The site on FliS, a flagellar protein from Thermoleophilia, poses a problem of mixed chemistry. Its helices present greasy isoleucines and leucines among threonines, a histidine, and charges of both signs. A binder has to cover the nonpolar surface without stranding polar groups that would otherwise be satisfied by water.

Target sequence: MHADPRPHVVETARPDELVLLLFGGAVRFGREAVMAFEAGDRDRGLARIARVRAILHELDDKLDRKAGTIGRHLGAIYDYLLRRLDPDSVTAEGTREVISDIETLAETWSVLVERRDAELAEA

Starting binder, a 93-residue minibinder: MSEEERIERAFEELDKLLDELVEENKNGGSARELKALRRFFRLFKRLFKEGNISEETAKSFFDYLAELVKSLAPDSEIAQKIRDAIDEFKAQQ

The two are predicted to dock like this:
Amino acid sequence: MHADPRPHVVETARPDELVLLLFGGAVRFGREAVMAFEAGDRDRGLARIARVRAILHELDDKLDRKAGTIGRHLGAIYDYLLRRLDPDSVTAEGTREVISDIETLAETWSVLVERRDAELAEA
Amino acid sequence: MSEEERIERAFEELDKLLDELVEENKNGGSARELKALRRFFRLFKRLFKEGNISEETAKSFFDYLAELVKSLAPDSEIAQKIRDAIDEFKAQQ
């Protein structure tokens, strides 16, 4: 059972905007974590990693895992990314790799979701 | 050949075909989508080779890839080759 508060913007955003906002937040907090780790401030870096992990859990909670959907495959990636961001072992370089993977997901979502949402808006 | 090696070979073959598909469609209406799919595919390929996704997940992704290339490039002979390669992979189990 998770008790984490959700970002305020979640309550007002359209579904496609929400996912893109979450990806953007994860990238931003990830970059801040890298900067903190490189400055030798591991406590600050881990605080930012905690924000990235919370976003990944929120994204995971929103997945549609039906067979044949992108959601099943996104779930596998989110599980992997959370393992890479284990607070006990995470590094600046590992975080950079996670950021790059999240950027790939954001591009995929933006491109493929925009096509589907345009079709639904027609109705 | 181990199932892991079989899947790795499939990823390598599909990578080559997906590169050809992206190049074929670089000026087409699905160019952005095919480039995004190639990046997504390469993420899965890397994760599998690193041992970070299961054989079952990789096989499920191949089915999804077949559906996506059919949707994004329905008239492409290269897209058909991708679907045929996935079908052949599944038939060899």
């Amino acid at each position: 059972m998770h008790a984490d508060p959700r970002p305020h913007v979640v309550e007002t955003a359209r579904p496609d905007e929400l996912v893109l906002l979450l990806f953007g937040g994860a990238v931003r907090f990830g970059r801040e974590a890298v900067m903190a780790f490189e400055a030798g401030d591991r406590d600050r870096g881990l605080a930012r990693i905690a924000r990235v992990r919370a976003i990944l859990h929120e994204l995971d909670d929103k997945l549609d895992r039906k067979a044949g959907t992108i959601g099943r495959h996104l779930g596998a990636i989110y599980d992997y990314l959370l393992r890479r961001l284990d607070p006990d072992s995470v590094t600046a370089e590992g975080t950079r790799e996670v950021i790059s993977d999240i950027e790939t997901l954001a591009e995929t979502w933006s491109v493929l979701v925009e096509r589907r949402d345009a079709e639904l808006a027609e109705a | 050949m181990s199932e892991e090696e079989r899947i790795e070979r499939a990823f390598e073959e599909l990578d080559k075909l997906l590169d050809e598909l992206v190049e074929e469609n670089k000026n087409g209406g699905s160019a952005r989508e095919l480039k995004a799919l190639r990046r997504f595919f390469r993420l899965f390929k890397r994760l599998f080779k690193e041992g970070n996704i299961s054989e079952e997940t990789a096989k499920s992704f191949f089915d999804y890839l077949a559906e996506l290339v059919k949707s994004l490039a329905p008239d492409s002979e290269i897209a058909q080759k991708i679907r045929d390669a996935i079908d052949e992979f599944k038939a060899q189990q």

Every structure and binding effect here comes from computation, and none from experiment. Swaps are always in the binder, whose second and third helices face the site. Each variant is built on and compared with the incumbent, the best design so far.

## Variant 1

The swaps are A36→L, R46→N and Y64→F. Originally, A36 touches the target's V111, R46 pairs with its D101, and Y64 lies against its T69, I70 and H73. The modelled interaction gets much weaker, and the starting design stays. No reliable pose emerges; losing the salt bridge may contribute.

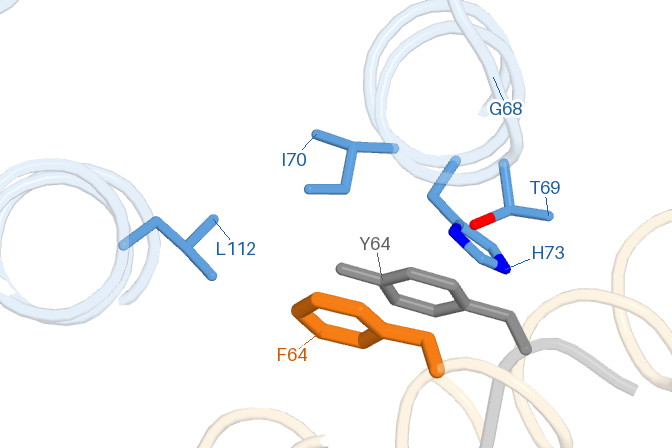
Y64→F near the target's T69, I70 and H73, with the old side chain gray, the new one orange and target residues blue. Only one of the repeated predictions is pictured each time, with dashes for its possible hydrogen bonds; a bond that most other predictions lack is treated as absent in the text.

## Variant 2

R39→H and F40→M come with L47→W. On the target, R39 bonds to T104 and E107, F40 covers I70, I77, L105 and T108, and L47 meets Y80. The set is predicted to be deleterious and is dropped. With the pose uncertain, no swap can be singled out.

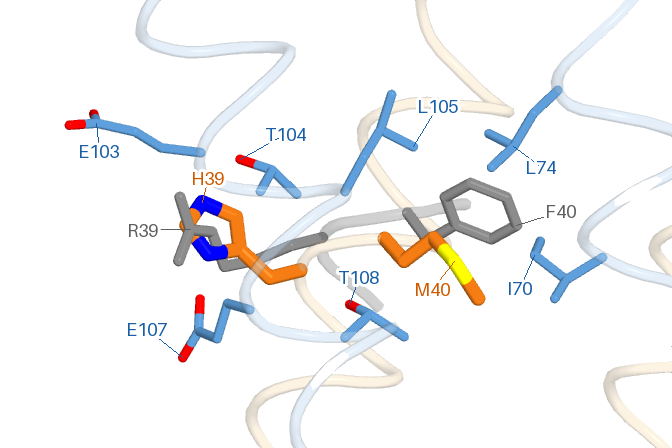
F40→M and R39→H beside the target's I70, T104, E107 and T108.

## Variant 3

L43→F enlarges a side chain resting on the target's I77 and D101. The modelled interaction gets weaker, so leucine stays. The ring keeps both contacts and adds the target's L105, which suggests that extra bulk fits poorly here despite touching more.

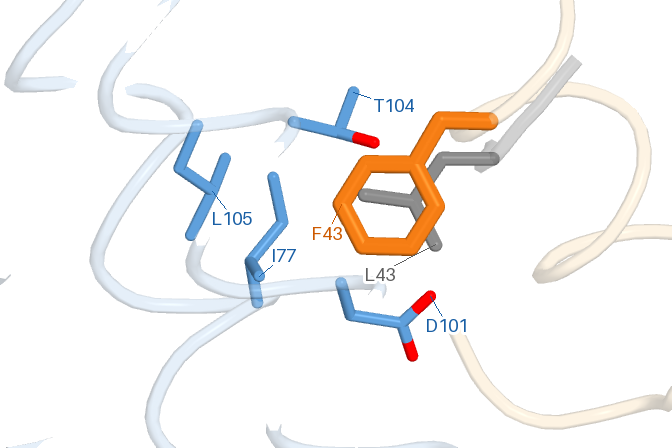
L43→F among the target's I77, D101 and L105.

## Variant 4

L68→E puts a charge on a helix 3 position with no consistent target contact. It is predicted to be beneficial, and this variant becomes the incumbent. E68 only grazes the target's L112 and R115, while binder F40 gains the target's L74. Attraction to the positive R115 is a plausible reason, although no salt bridge appears.

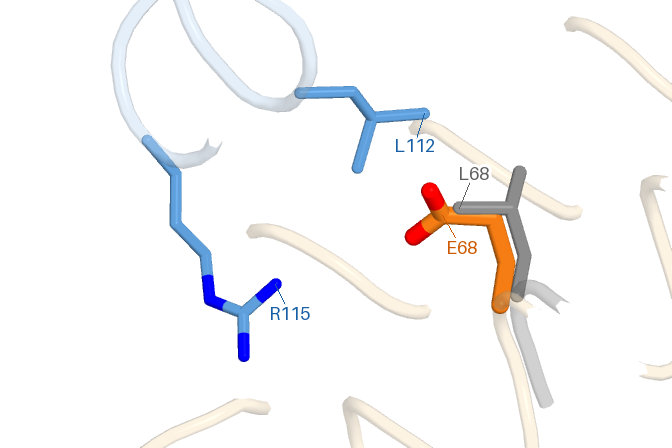
L68→E near the target's L112 and R115.

## Variant 5

Here the swaps are E33→K, R46→V and Y64→L. E33 leans on the target's V111 and L112, R46 pairs with its E97 and D101, and Y64 touches its I70. Predicted binding weakens sharply, and the incumbent holds. The model cannot place this binder reliably; losing the arginine or the ring could each matter.

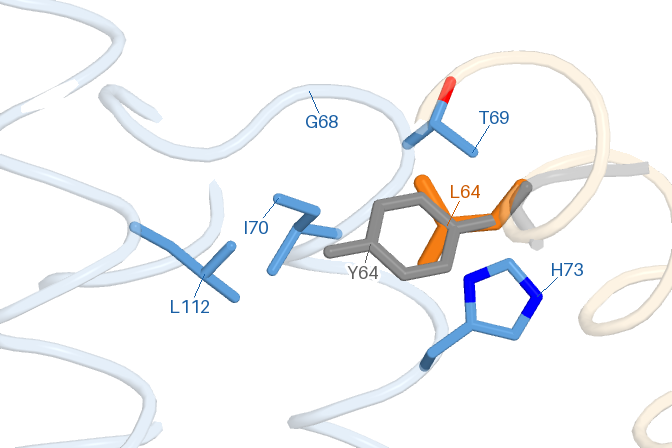
Y64→L by the target's T69, I70 and H73.

## Variant 6

This variant combines A36→R, F40→Y and E50→M. A36 sits on the target's E107 and V111, F40 fills its nonpolar patch around I77, and E50 is near its like-charged E97. The modelled interaction gets weaker, and none is kept.

R36 hydrogen-bonds to the target's T108 but approaches its positive R115. Y40 touches only the target's T104 and T108, and M50 reaches its Y80. Repulsion and rearranged packing may outweigh the gains.

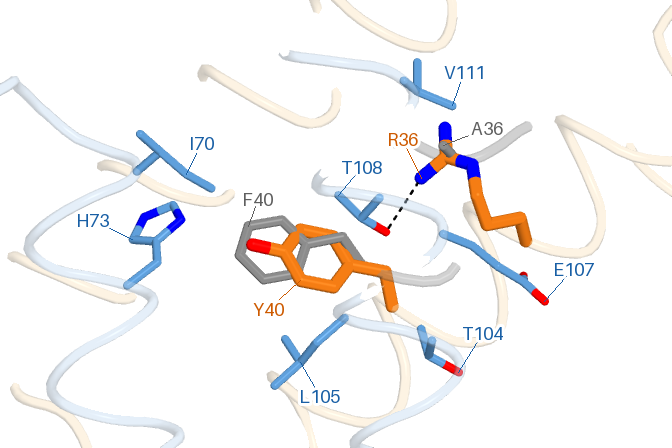
F40→Y and A36→R around the target's T104, E107, T108 and V111.

## Variant 7

A36→L is joined by E50→G and E67→M. A36 contacts the target's E107 and V111, E50 lies near its E97, and E67 has no regular partner. The prediction is strongly deleterious, leaving the incumbent in place.

L36 takes up contact with the target's T108 as binder F40 loses it, hinting at crowding. G50 has no lasting contact, and M67 skims the target's G68. Glycine may also destabilize helix 2.

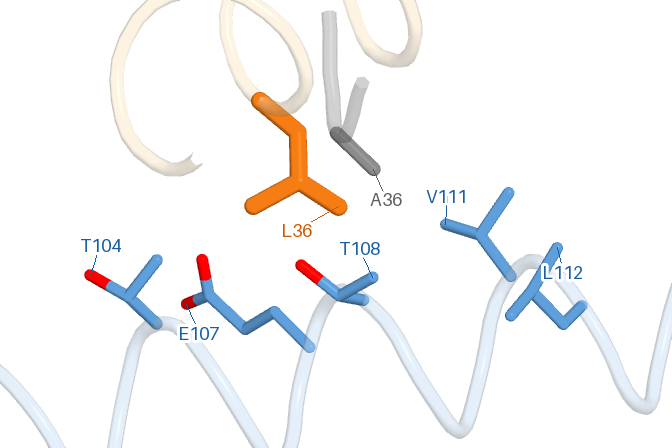
A36→L against the target's E107, T108 and V111.

## Variant 8

R46→E, S60→E and E68→L come together. R46 pairs with the target's E97 and D101, S60 brushes its R72 and H73, and E68 brushes its L112 and R115. The modelled interaction gets far weaker, and all are discarded. There is no trustworthy pose, but E46 would presumably repel the acids that arginine attracts, and reverting position 68 undoes an earlier gain.

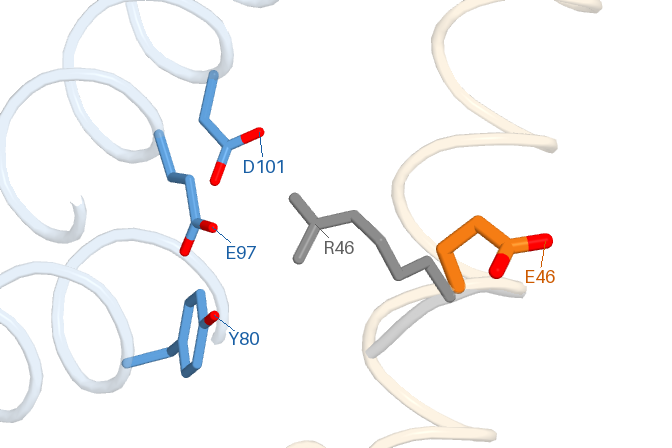
R46→E near the target's Y80, E97 and D101.

## Variant 9

The swaps are F40→H, S60→Q and Y64→F. On the target, F40 covers I70, L74, I77, L105 and T108, S60 just reaches R72 and H73, and Y64 touches I70. The modelled interaction gets stronger, making this the incumbent.

H40 hydrogen-bonds to the target's H73 and T108, and F64 spreads over its T69, I70 and H73. Q60 stays peripheral, while binder T57 gains the target's A76. Histidine plausibly satisfies polar groups that phenylalanine can only cover, though the swaps share the credit.

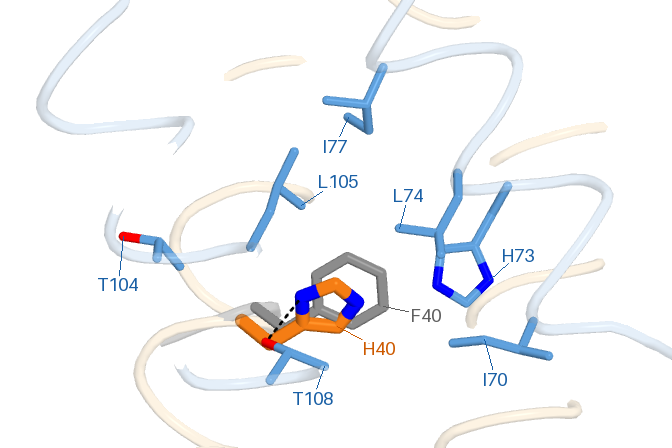
F40→H among the target's I70, H73, I77 and T108.

## Variant 10

R32→S and R39→T accompany E67→Y. R32 rests on the target's V111, R39 bonds to its T104 and E107, and E67 grazes its T69 and R116. This combination is predicted to be very deleterious and is set aside.

S32 loses contact, T39 hardly reaches the old partners, and Y67 skims the target's E119. Binder E68 gains a salt bridge to the target's R115, apparently too little to replace the long arginines.

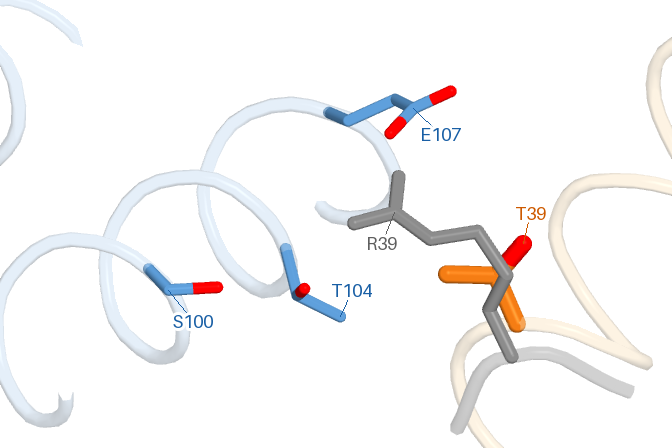
R39→T facing the target's S100, T104 and E107.

## Variant 11

R39→N comes with two reversions, H40→F and F64→Y. R39 bonds to the target's T104 and E107, H40 to its H73 and T108, and F64 covers its T69, I70 and H73. The modelled interaction weakens, so the incumbent remains.

N39 only brushes the target's T104, F40 packs against its I70, L74 and T108, and Y64 lets go of its T69. The lost polar bonds are the likely cost.

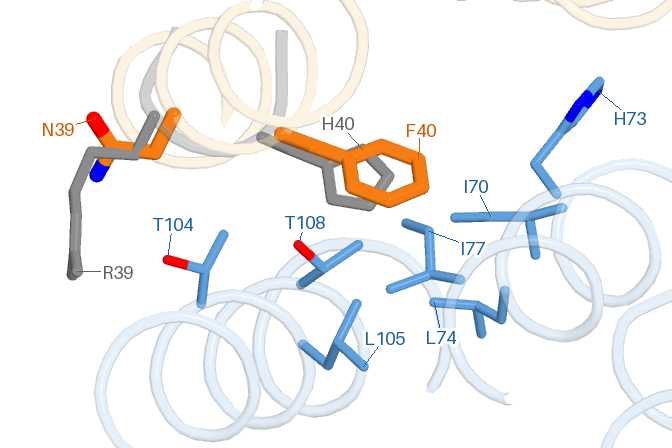
H40→F and R39→N by the target's I70, H73, T104 and T108.

## Variant 12

This variant carries E50→L, D63→E and F64→L. E50 grazes the target's Y80, D63 grazes its T69, and F64 spans its T69, I70 and H73. A much weaker modelled interaction rules it out. No dependable pose is found. The ring at 64 is the main suspect, since the other two residues contribute little contact.

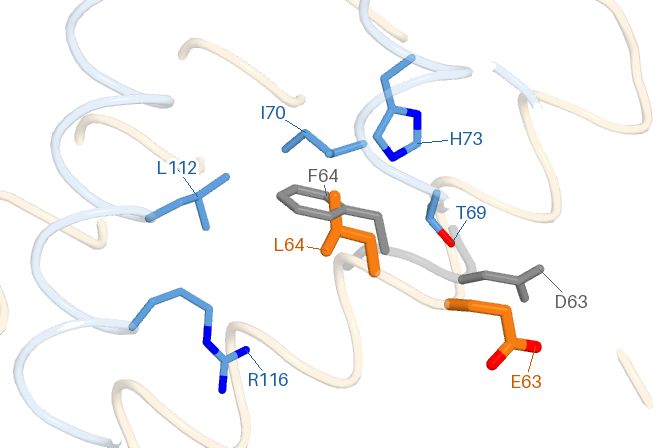
F64→L and D63→E near the target's T69, I70 and H73.

## Variant 13

F61→Y adds a hydroxyl to a ring lying against the target's H73. Alone, it is predicted to be strongly deleterious and is not adopted. Y61 still touches that histidine, but binder H40 loses its hydrogen bond to it, while binder A36 gains a backbone bond to the target's T108. In this setting, the hydroxyl may disturb the arrangement around H73.

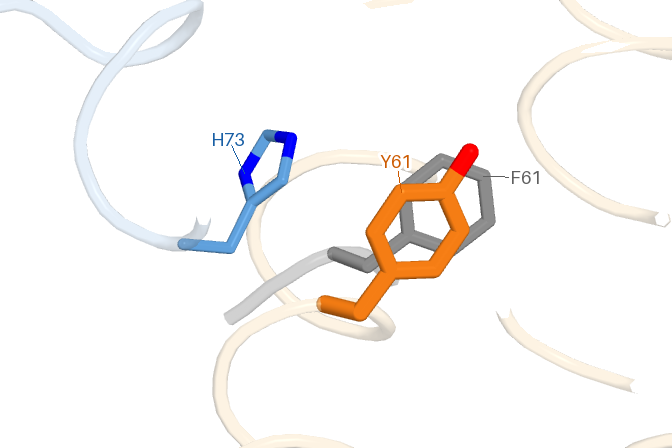
F61→Y beside the target's H73.

## Variant 14

N52→E alters a loop residue that rests on the target's Y80. The swap is predicted to be neutral, and asparagine stays. E52 keeps that contact and adds a salt bridge and backbone hydrogen bond to the target's R83. Perhaps these bonds merely repay the cost of displacing water.

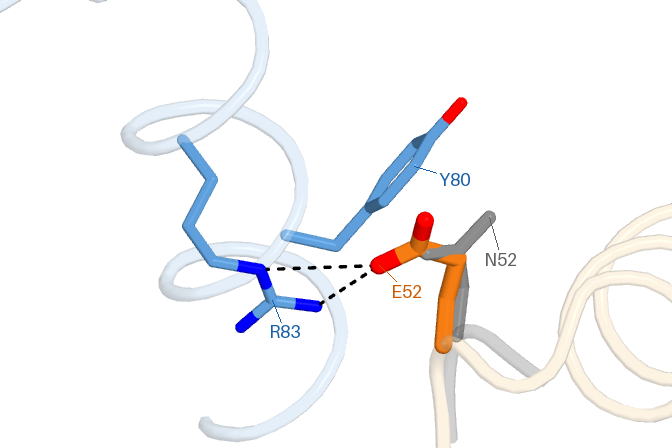
N52→E with the target's Y80 and R83.

## Variant 15

E33→S, D63→T and F64→Y are made together. E33 touches the target's V111 and L112, D63 brushes its T69, and F64 covers its T69, I70 and H73. The modelled interaction is essentially unchanged, as is the incumbent.

S33 skims the target's V111, T63 has no steady partner, and Y64 retains its hold on the target's I70 and H73. Either ring seems acceptable at 64.

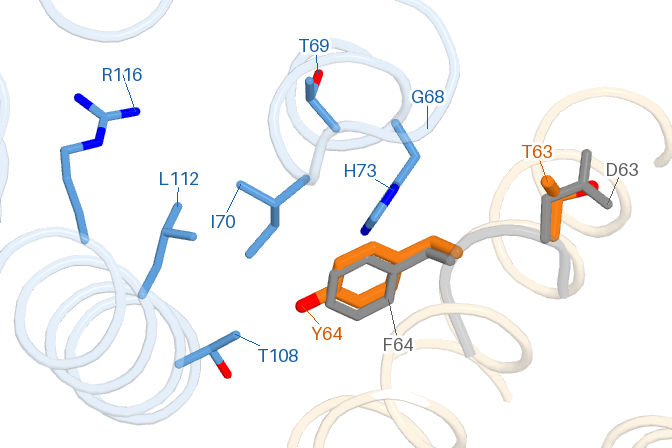
F64→Y and D63→T around the target's T69, I70 and H73.

## Variant 16

L43→F is tried with H40 present, where the leucine touches the target's D101, T104 and L105. The prediction is deleterious, and leucine is retained. F43 trades the target's T104 for its I77. Two backgrounds now agree, suggesting that the space suits a smaller, aliphatic group.

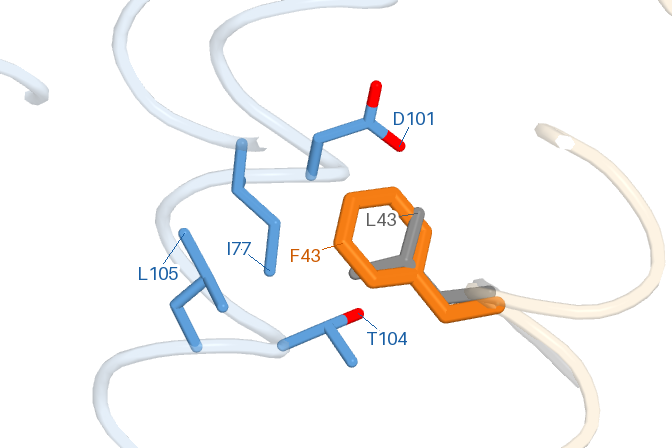
L43→F between the target's I77, D101, T104 and L105.

## Variant 17

F64→Q replaces the ring over the target's T69, I70 and H73 with a flexible amide. The modelled interaction gets much weaker, so F64 stays.

Q64 hydrogen-bonds to the backbone of the target's T69 and touches its I70, but leaves its H73. Binder H40 also loses its bond to that histidine. A broad ring probably supports this cluster better than one extra hydrogen bond does.

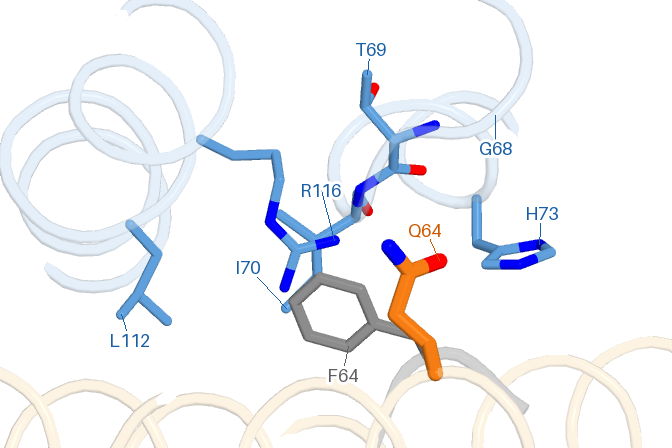
F64→Q near the target's T69, I70 and H73.

## Variant 18

The swaps are F44→M, F61→Y and L72→E. F44 lies on the target's H73 and I77, F61 on its H73, and L72 on its R115. The modelled interaction gets much stronger, and this variant becomes the incumbent.

M44 and Y61 preserve the old contacts, while E72 forms a salt bridge with the target's R115. Binder H40 now packs against the target's H73 as well as bonding to it. The new charge pair probably helps, and flexible methionine may make room for the tyrosine that was deleterious alone, but no swap's share is isolated.

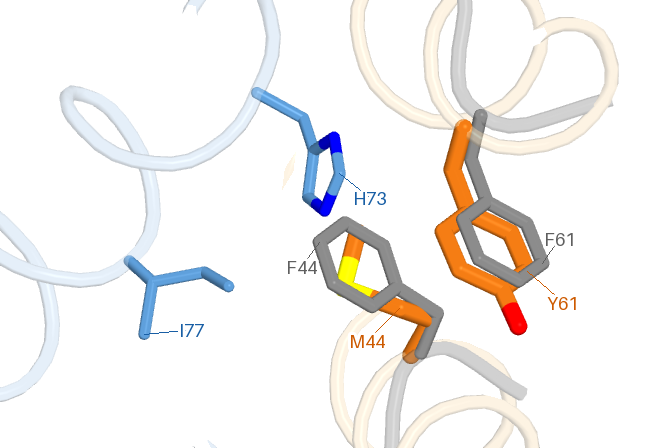
F44→M and F61→Y against the target's H73 and I77.

## What the target wants

Variant 18 is the best design overall, with a confidently modelled interface and predicted binding far stronger than the starting design's. It carries F40→H, F44→M, S60→Q, F61→Y, Y64→F, L68→E and L72→E.

Final sequence: MSEEERIERAFEELDKLLDELVEENKNGGSARELKALRRHFRLMKRLFKEGNISEETAKQYFDFLAEEVKSEAPDSEIAQKIRDAIDEFKAQQ

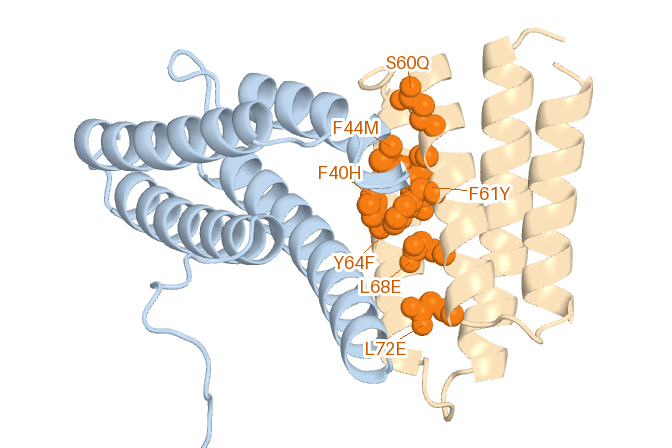
The final complex, with the target pale blue, the binder pale orange and side chains that differ from the start as orange spheres.

The predictions favor a binder that surrounds the target's H73. Binder position 64 wants an aromatic ring over that residue and the neighboring I70, while histidine at 40 can bridge the target's H73 and T108. Binder M44 and Y61 complete the cluster, with tyrosine favored only alongside M44 and E72. Leucine suits binder position 43, and binder L47 and N52 cover the target's Y80.

Around this center, the predictions favor matched charges: binder R39 toward the target's E103 and E107, binder R46 toward its D101, and binder glutamates at 68 and 72 toward its R115. Every variant replacing R39 or R46 has weaker predicted binding, though always with other swaps present.

They disfavor phenylalanine at binder position 43, a nonaromatic residue at 64 and, less certainly, bulk at 36. An added contact or salt bridge need not improve predicted binding, and a swap's value can depend on its neighbors.